# Reading a helical interface: a minibinder for a Microvirga aldehyde dehydrogenase family protein

Target sequence: MDGKISEHTVELVAQAIHEAEHQVCSWETEPSIRREHFRQCARNAITLLDEDIGVLLVALKEAIAERRVGTTGALV

Starting binder sequence: SLRNRENLDSLKRLLRVFQKLLAELQEKLAASTSKKTRARLKSMIKTYKDTIKKIRKKIAEVERKIAAEIANGGEEDNQ

Here is the predicted structure of the unmutated complex.
């Protein structure tokens, strides 16, 4: 509500980075310390692209929706 | 500085995310025969290319800061 960077946005970007780097385990099995490292990387990148973040988020959400064609889960 | 190198790392990792997604979209476009699907994919590809350009612009900015730091403080003398 008052934060410019929502937890949802950070999680989205962190998972995208994790997946792009072909990690050995899935996001769900990644140790929490390592998940937090990905989240910190995501926060850093989002902050640096502050004024451009809206376009970036639209692009990322479109890719996730395209990947989830036919999925039963819409996470909130 | 350490901060600038961390910033560069974060930006390059994000760049790789969009480069991989763009490549996937281009593969899907190459395999697609539906006119509606092709139009949607082309629009997404344009958006991804624009996003990549913005990330690269920020990377270049940070790289210039690092180069300036090296020139001022870290010199390689003639090696």
């Amino acid at each position: 509500m008052d934060g410019k960077i929502s937890e949802h946005t950070v999680e989205l970007v962190a998972q995208a980075i994790h997946e792009a780097e072909h990690q050995v385990c899935s996001w769900e099995t990644e140790p929490s310390i390592r998940r937090e490292h990905f989240r910190q990387c995501a926060r850093n990148a989002i902050t640096l692209l502050d004024e451009d973040i809206g376009v970036l988020l639209v692009a990322l959400k479109e890719a996730i929706a395209e990947r989830r064609v036919g999925t039963t889960g819409a996470l909130v | 500085s350490l901060r600038n190198r961390e910033n560069l790392d974060s930006l390059k990792r994000l760049l790789r995310v969009f480069q991989k997604l763009l490549a996937e979209l281009q593969e899907k476009l190459a395999a697609s025969t539906s006119k509606k699907t092709r139009a949607r994919l082309k629009s997404m590809i344009k958006t991804y290319k624009d996003t990549i350009k913005k990330i690269r612009k920020k990377i270049a900015e940070v790289e210039r800061k690092i180069a300036a730091e090296i020139a001022n403080g870290g010199e390689e003398d003639n090696q």

The target comes from a Microvirga protein of the aldehyde dehydrogenase family, and the sequence shown may be a single domain. The site is mostly helical. Its nonpolar residues include A16, I17, A20, A45, L48, L49, L56, A59 and A63, and its polar ones include E21, N44, D52, E62, E66 and R67.

The 79-residue binder meets this surface with two helices. The first presents nonpolar L11, L14, V17, F18 and L21 alongside polar S10, R13, K20 and E24. The second contributes M44, Y48, T51, K54, I55 and K58.

All structures and binding effects here are computed, so they are plausible estimates and not measurements. Each design makes replacements in the parent sequence, the best binder so far, and is compared with it. Replacements carry forward only when the design improves on that parent.

## 1. L11F and K58M

With L11F and K58M, the binder is predicted to bind far more weakly than the parent sequence. In the parent, binder L11 rests against target L48 and L49, and binder K58 also reaches that L49. The variant has no reliable bound structure. Phenylalanine may crowd the leucine patch, but the loss of lysine could also matter.

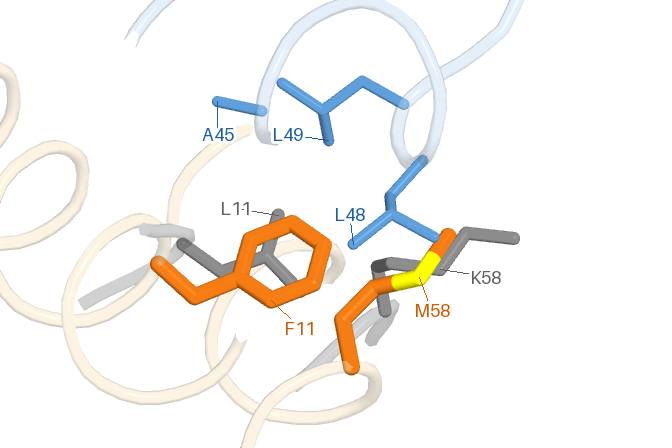
L11F and K58M near target A45, L48 and L49, with old side chains gray, new ones orange and target residues blue. Each close-up shows one of several predicted models, with close polar atoms joined by dashes; the discussion ignores those that don't recur across predictions.

## 2. L14R and V17Q

If the binder undergoes L14R and V17Q, its complex is expected to form much less readily. Binder L14 originally contacts target A45 and L56, while V17 covers target A16, I17 and A20. No trustworthy arrangement emerges for the variant. Burying charged or polar groups strips away their water, a cost these nonpolar partners probably cannot repay.

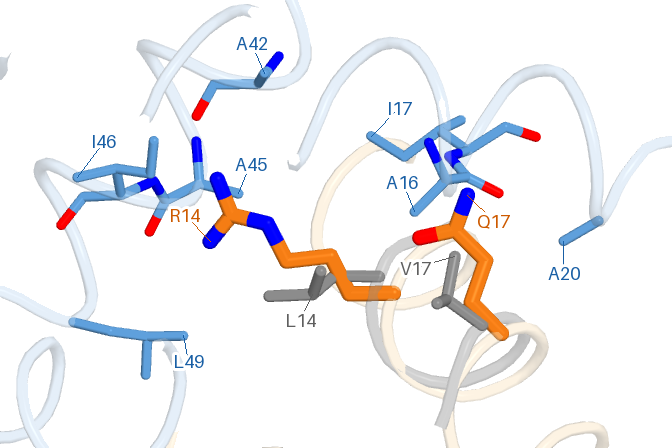
L14R and V17Q, overlaid on the parent's pose, near target A16, I17, A20 and A45.

## 3. E6Y and N7R

When E6Y and N7R are applied, modelled binding weakens. Binder Y6 lies against target N44, which the glutamate only grazed, and R7 keeps the asparagine's contact with target L48. Binder R13, however, loses touch with target I17. These modest shifts do not clearly explain the decline.

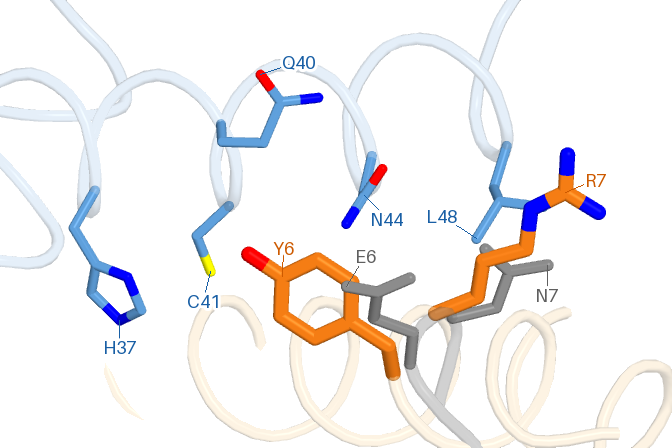
E6Y and N7R near target C41, N44 and L48.

## 4. S10E and K20I

Modelling suggests that S10E and K20I cost the binder a great deal of affinity. In the parent, binder S10 hydrogen-bonds to target N44 and sits against A45, while binder K20 hydrogen-bonds to target H22 and the backbone of A20. The variant's placement is uncertain. Glutamate may be too large for the serine's niche, and isoleucine cannot make the lysine's bonds.

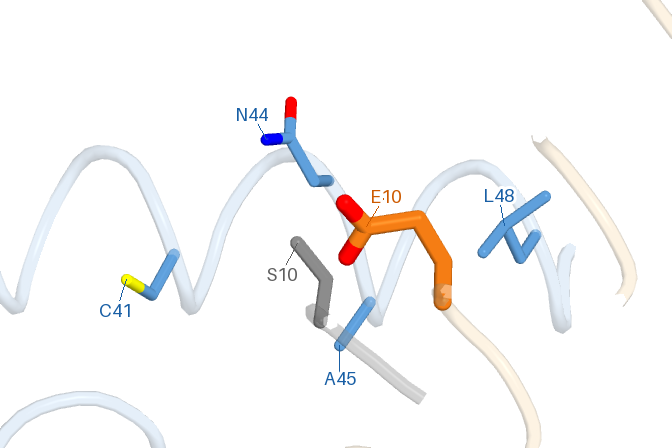
S10E near target C41, N44, A45 and L48.

## 5. R13G and L14K

The predicted interaction of the R13G and L14K variant is far weaker than the parent's, with no dependable bound structure. Glycine removes a side chain that forms a salt bridge with target E21 and lies along I17 and C41, and it tends to destabilize helices. Lysine again puts a charge opposite target A45 and L56. Either could be damaging.

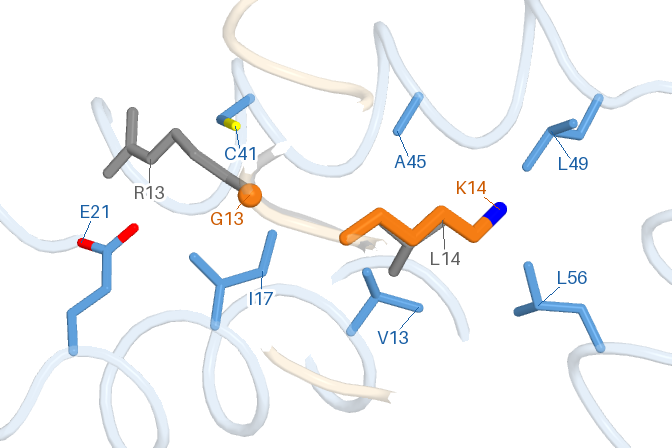
R13G and L14K, overlaid on the parent's pose, near target I17, E21, C41, A45 and L56.

## 6. K20L and I55V

With K20L and I55V, the binder is predicted to bind about as strongly as the parent sequence. Binder L20 gives up the lysine's hydrogen bonds but still leans on target A20. The smaller V55 still reaches target L49, while binder L14 loses target L56. The hydrogen bonds appear dispensable, which casts more suspicion on S10E in design 4, although isoleucine and leucine need not behave alike.

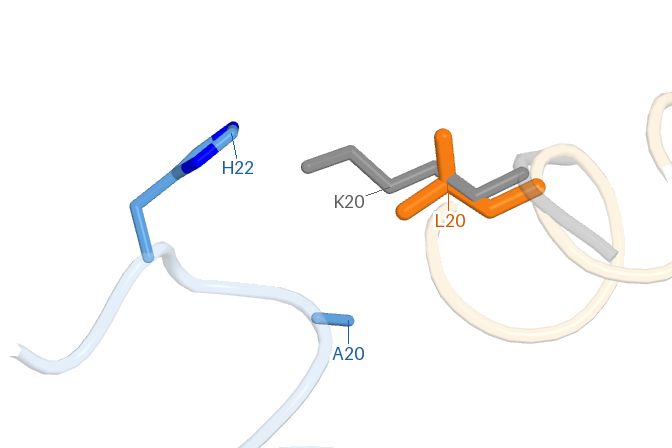
K20L near target A20 and H22.

## 7. T47R and T51I

If the binder undergoes T47R and T51I, its complex is expected to form more readily. Binder T47 only brushed target A59, whereas the long, positive arginine forms a salt bridge with target E62. At binder position 51, isoleucine removes a hydroxyl from a nonpolar neighborhood and contacts target V55, where threonine contacted L56. Both changes suit their surroundings, and either may supply the gain. This design becomes the parent sequence.

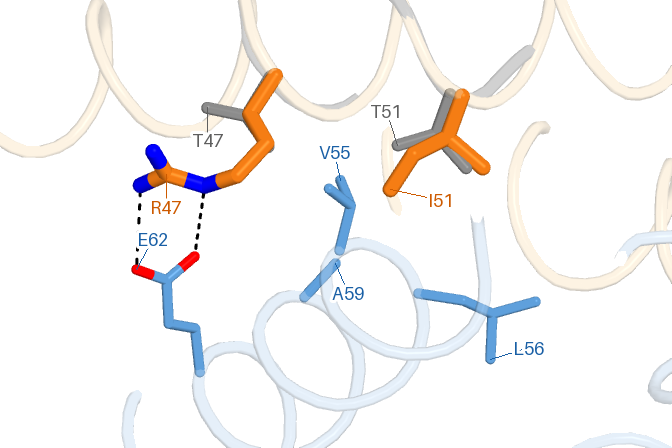
T47R and T51I near target V55, L56, A59 and E62.

## 8. L14Y and K54R

When L14Y and K54R are applied, modelled binding weakens. Binder Y14 reaches beyond target A45 to V13 and L49. Binder R54 keeps the salt bridge to target D52 but loses the lysine's packing against it, and R13 slips off target I17. The tyrosine may fit poorly despite touching more of the target.

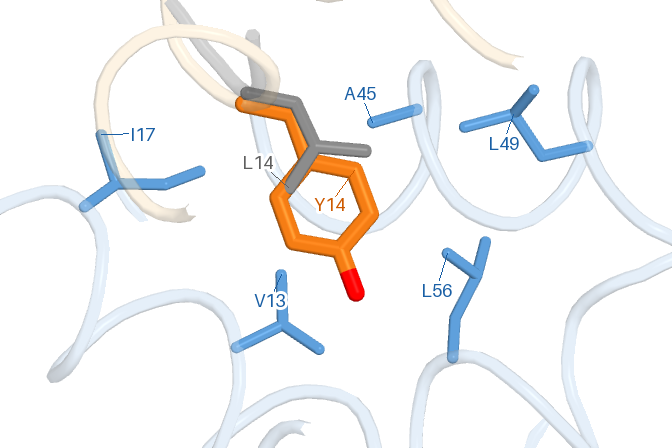
L14Y near target V13, I17, A45 and L49.

## 9. K28L and R47K

Modelling suggests that the binder roughly retains its affinity with K28L and R47K. Binder L28 trades the lysine's salt bridge and backbone hydrogen bond at target E66 for packing against target R67. Binder K47 contacts target L56 instead of pairing with E62. The whole binder shifts: its L21 and L25 gain target L60, while V17 leaves target A20 and F18 leaves target L60. New nonpolar contacts may offset the losses.

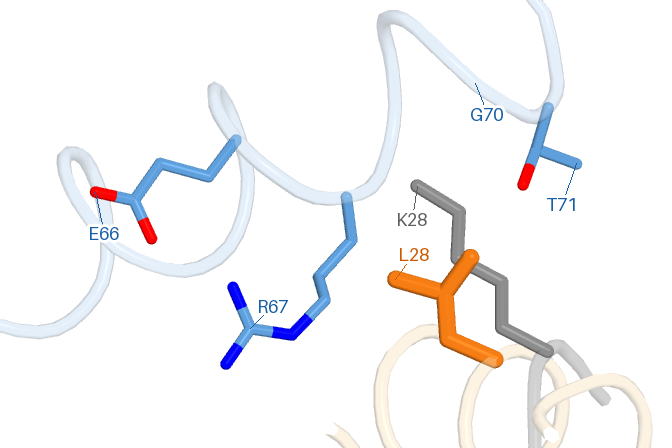
K28L near target E66, R67 and G70.

## 10. N7K and R13K

The predicted interaction of the N7K and R13K variant loses strength against the parent sequence. Binder K7 still touches target L48 but lacks the hydrogen bond that N7 makes to target N44 in this parent. Binder K13 preserves contact with target I17 and the salt bridge to E21, yet loses C41. Keeping the charge may not be enough to replace arginine's broad, flat end.

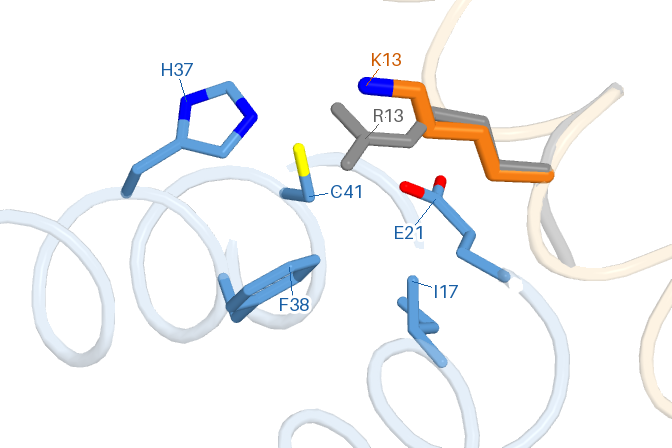
R13K near target I17, E21 and C41.

## 11. L11R and K20R

With L11R and K20R, the binder is predicted to bind far more weakly, and its position cannot be modelled with confidence. K20R conserves the charge beside target A20 and H22. L11R introduces one against target L48 and L49, making it the likelier cause.

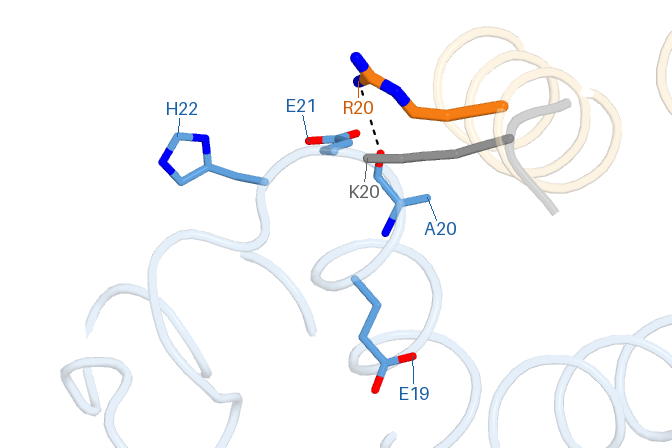
K20R near target E19, A20 and H22.

## 12. L11I and L41R

If the binder undergoes L11I and L41R, its complex is expected to form about as readily as the parent's. Binder I11 keeps both target L48 and L49, so a similarly sized aliphatic residue seems acceptable here. Binder R41 forms a salt bridge with target E66, which leucine scarcely reached. The pair brings no net gain, perhaps because water competes for exposed charges.

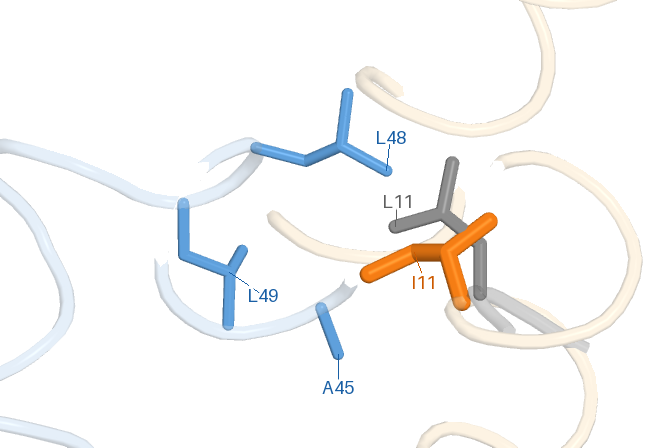
L11I near target A45, L48 and L49.

## 13. N7V and F18D

When N7V and F18D are applied, modelled binding weakens sharply. Binder V7 touches target N44 and L48 but forms no hydrogen bond. Binder F18 spanned target L56, A59 and L60, whereas the short, charged aspartate hardly reaches the leucines. Neighboring contacts rearrange, with binder L11 losing target L49 and V17 losing target A16 and I17. Removing the ring from this nonpolar patch is probably the larger problem.

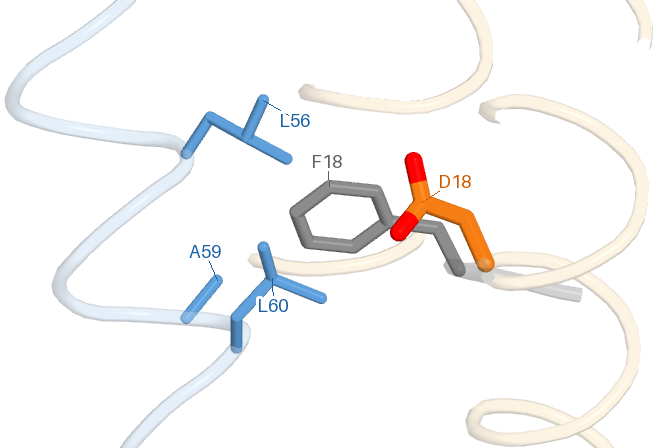
F18D near target L56, A59 and L60.

## 14. N7Y and L25I

Modelling suggests that N7Y and L25I leave affinity about unchanged. Binder Y7 replaces the hydrogen bond to target N44 with packing and keeps L48, while binder I25 makes fuller contact with target E66. Binder R13 again loses target I17. Neither that contact nor the hydrogen bond therefore seems essential.

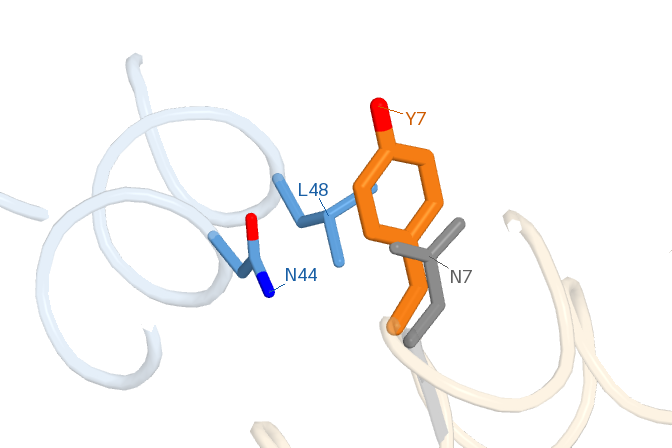
N7Y near target N44 and L48.

## 15. N7Q and V17Y

The predicted interaction of the N7Q and V17Y variant is much weaker than the parent's. Binder Q7 retains target L48 but not the bond to N44. Binder Y17 keeps target A16 and A20 while exchanging I17 for L60. Elsewhere, binder R13 loses target C41, L14 loses target A45, and K28 loses its hydrogen bond to target E66. Such scattered losses suggest that the ring disturbs how the helix sits.

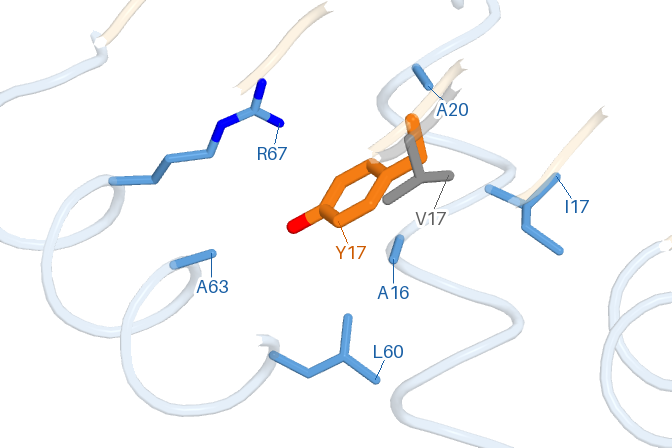
V17Y near target A16, I17, A20 and L60.

## 16. K20T and I55F

With K20T and I55F, the binder is predicted to bind more weakly. Binder T20 has no lasting contact, where lysine reached target A20 and H22. Binder F55 sits more fully against target L49, and L14 gains target V13, but R13 loses target I17 and Y48 loses its hydrogen bond to target A63. Threonine may be too short, or phenylalanine too bulky.

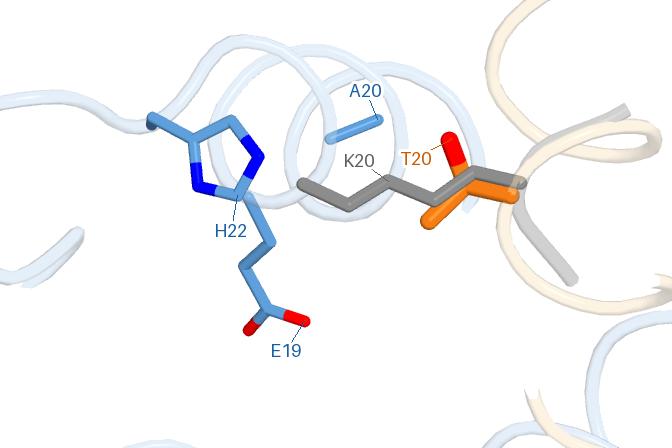
K20T near target E19, A20 and H22.

## 17. L14Y and F18M

If the binder undergoes L14Y and F18M, its complex is expected to form less readily. Binder Y14 adds target V13, L49 and L56 to the leucine's contact with A45. Binder M18, though nonpolar, holds none of the ring's contacts with target L56, A59 and L60. Shape seems to matter as well as hydrophobicity, although the two effects cannot be separated.

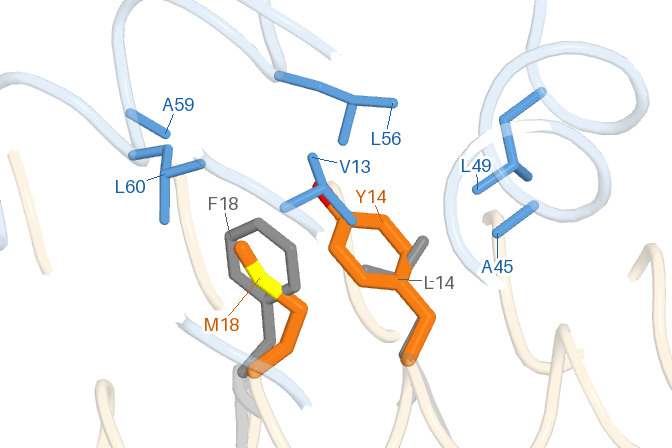
L14Y and F18M near target V13, A45, L49, L56, A59 and L60.

## 18. R47N and Y48W

When R47N and Y48W are applied, modelled binding weakens. The shorter, neutral binder N47 loses the salt bridge to target E62. Binder W48 still covers target A59 and A63 but lacks the tyrosine's hydrogen bonds to their backbone, and F18 loses target L60. The missing charge pair or crowding by tryptophan could be responsible.

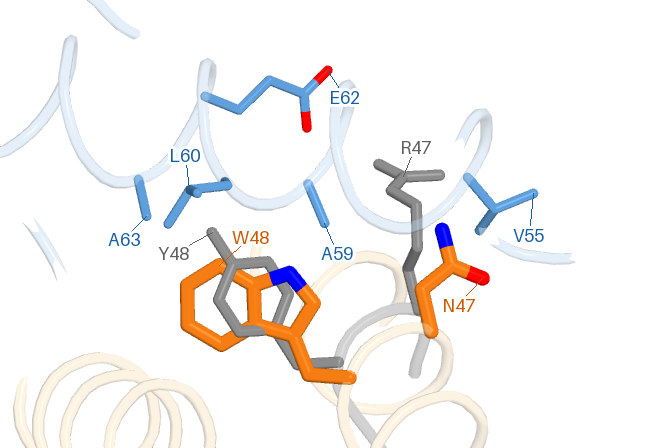
R47N and Y48W near target A59, L60, E62 and A63.

## 19. R5Y and Y48N

Modelling suggests that R5Y and Y48N give the binder a large gain in affinity. Neither arginine nor tyrosine at binder position 5 makes lasting contact with the target, and N48 abandons the packing and hydrogen bonds at target A59 and A63. Binder L25 and L41 now rest against target E66, while K28 loses its salt bridge there. The contacts do not readily explain the gain. A smaller residue at 48 may let the helices settle better, but R5Y could also contribute. Both replacements are kept.

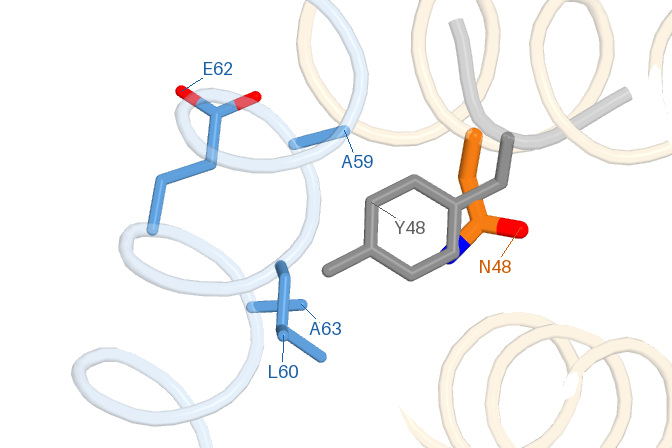
Y48N near target A59, E62 and A63.

## The resulting binder

Design 19 is the best overall, combining R5Y, T47R, Y48N and T51I. Its interface is modelled with confidence, and its predicted binding is far stronger than the starting binder's.

Final binder sequence: SLRNYENLDSLKRLLRVFQKLLAELQEKLAASTSKKTRARLKSMIKRNKDIIKKIRKKIAEVERKIAAEIANGGEEDNQ

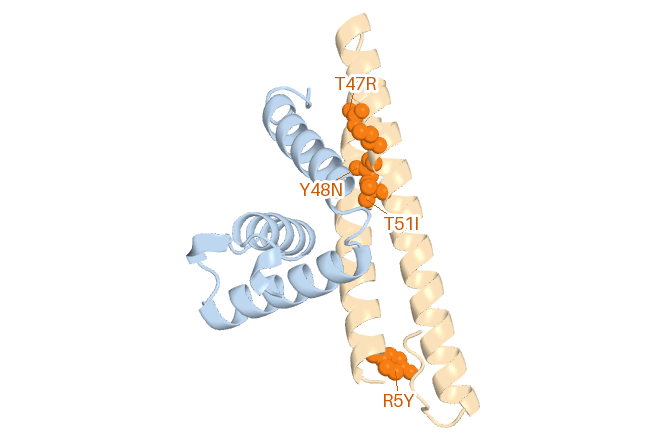
The final complex, with the target pale blue, the binder pale orange and side chains that differ from the start as orange spheres.

## What this target wants from a binder

The predictions favor a closely fitted nonpolar stripe on the binder's first helix. It has leucine or isoleucine at 11 against target L48 and L49, leucine at 14 against target A45, a compact valine at 17 against target A16, I17 and A20, and phenylalanine at 18 across target L56, A59 and L60. Designs that put charged or polar residues in this stripe, or aromatic rings at 11, 14 or 17, all fare worse, although each includes a second replacement.

Around the stripe, the predictions favor a small serine at binder position 10 beside target N44, arginine at 13 facing target E21, and lysine or leucine at 20 reaching target A20. On the second helix, they favor arginine at 47 facing target E62 together with isoleucine at 51 over target V55 and L56, while K54 pairs with target D52. Asparagine at 48, tested only alongside tyrosine at 5, is preferred to a large ring. Avoid adding bulk or charge simply to gain a contact, since the predictions appear to reward the fit of the whole interface.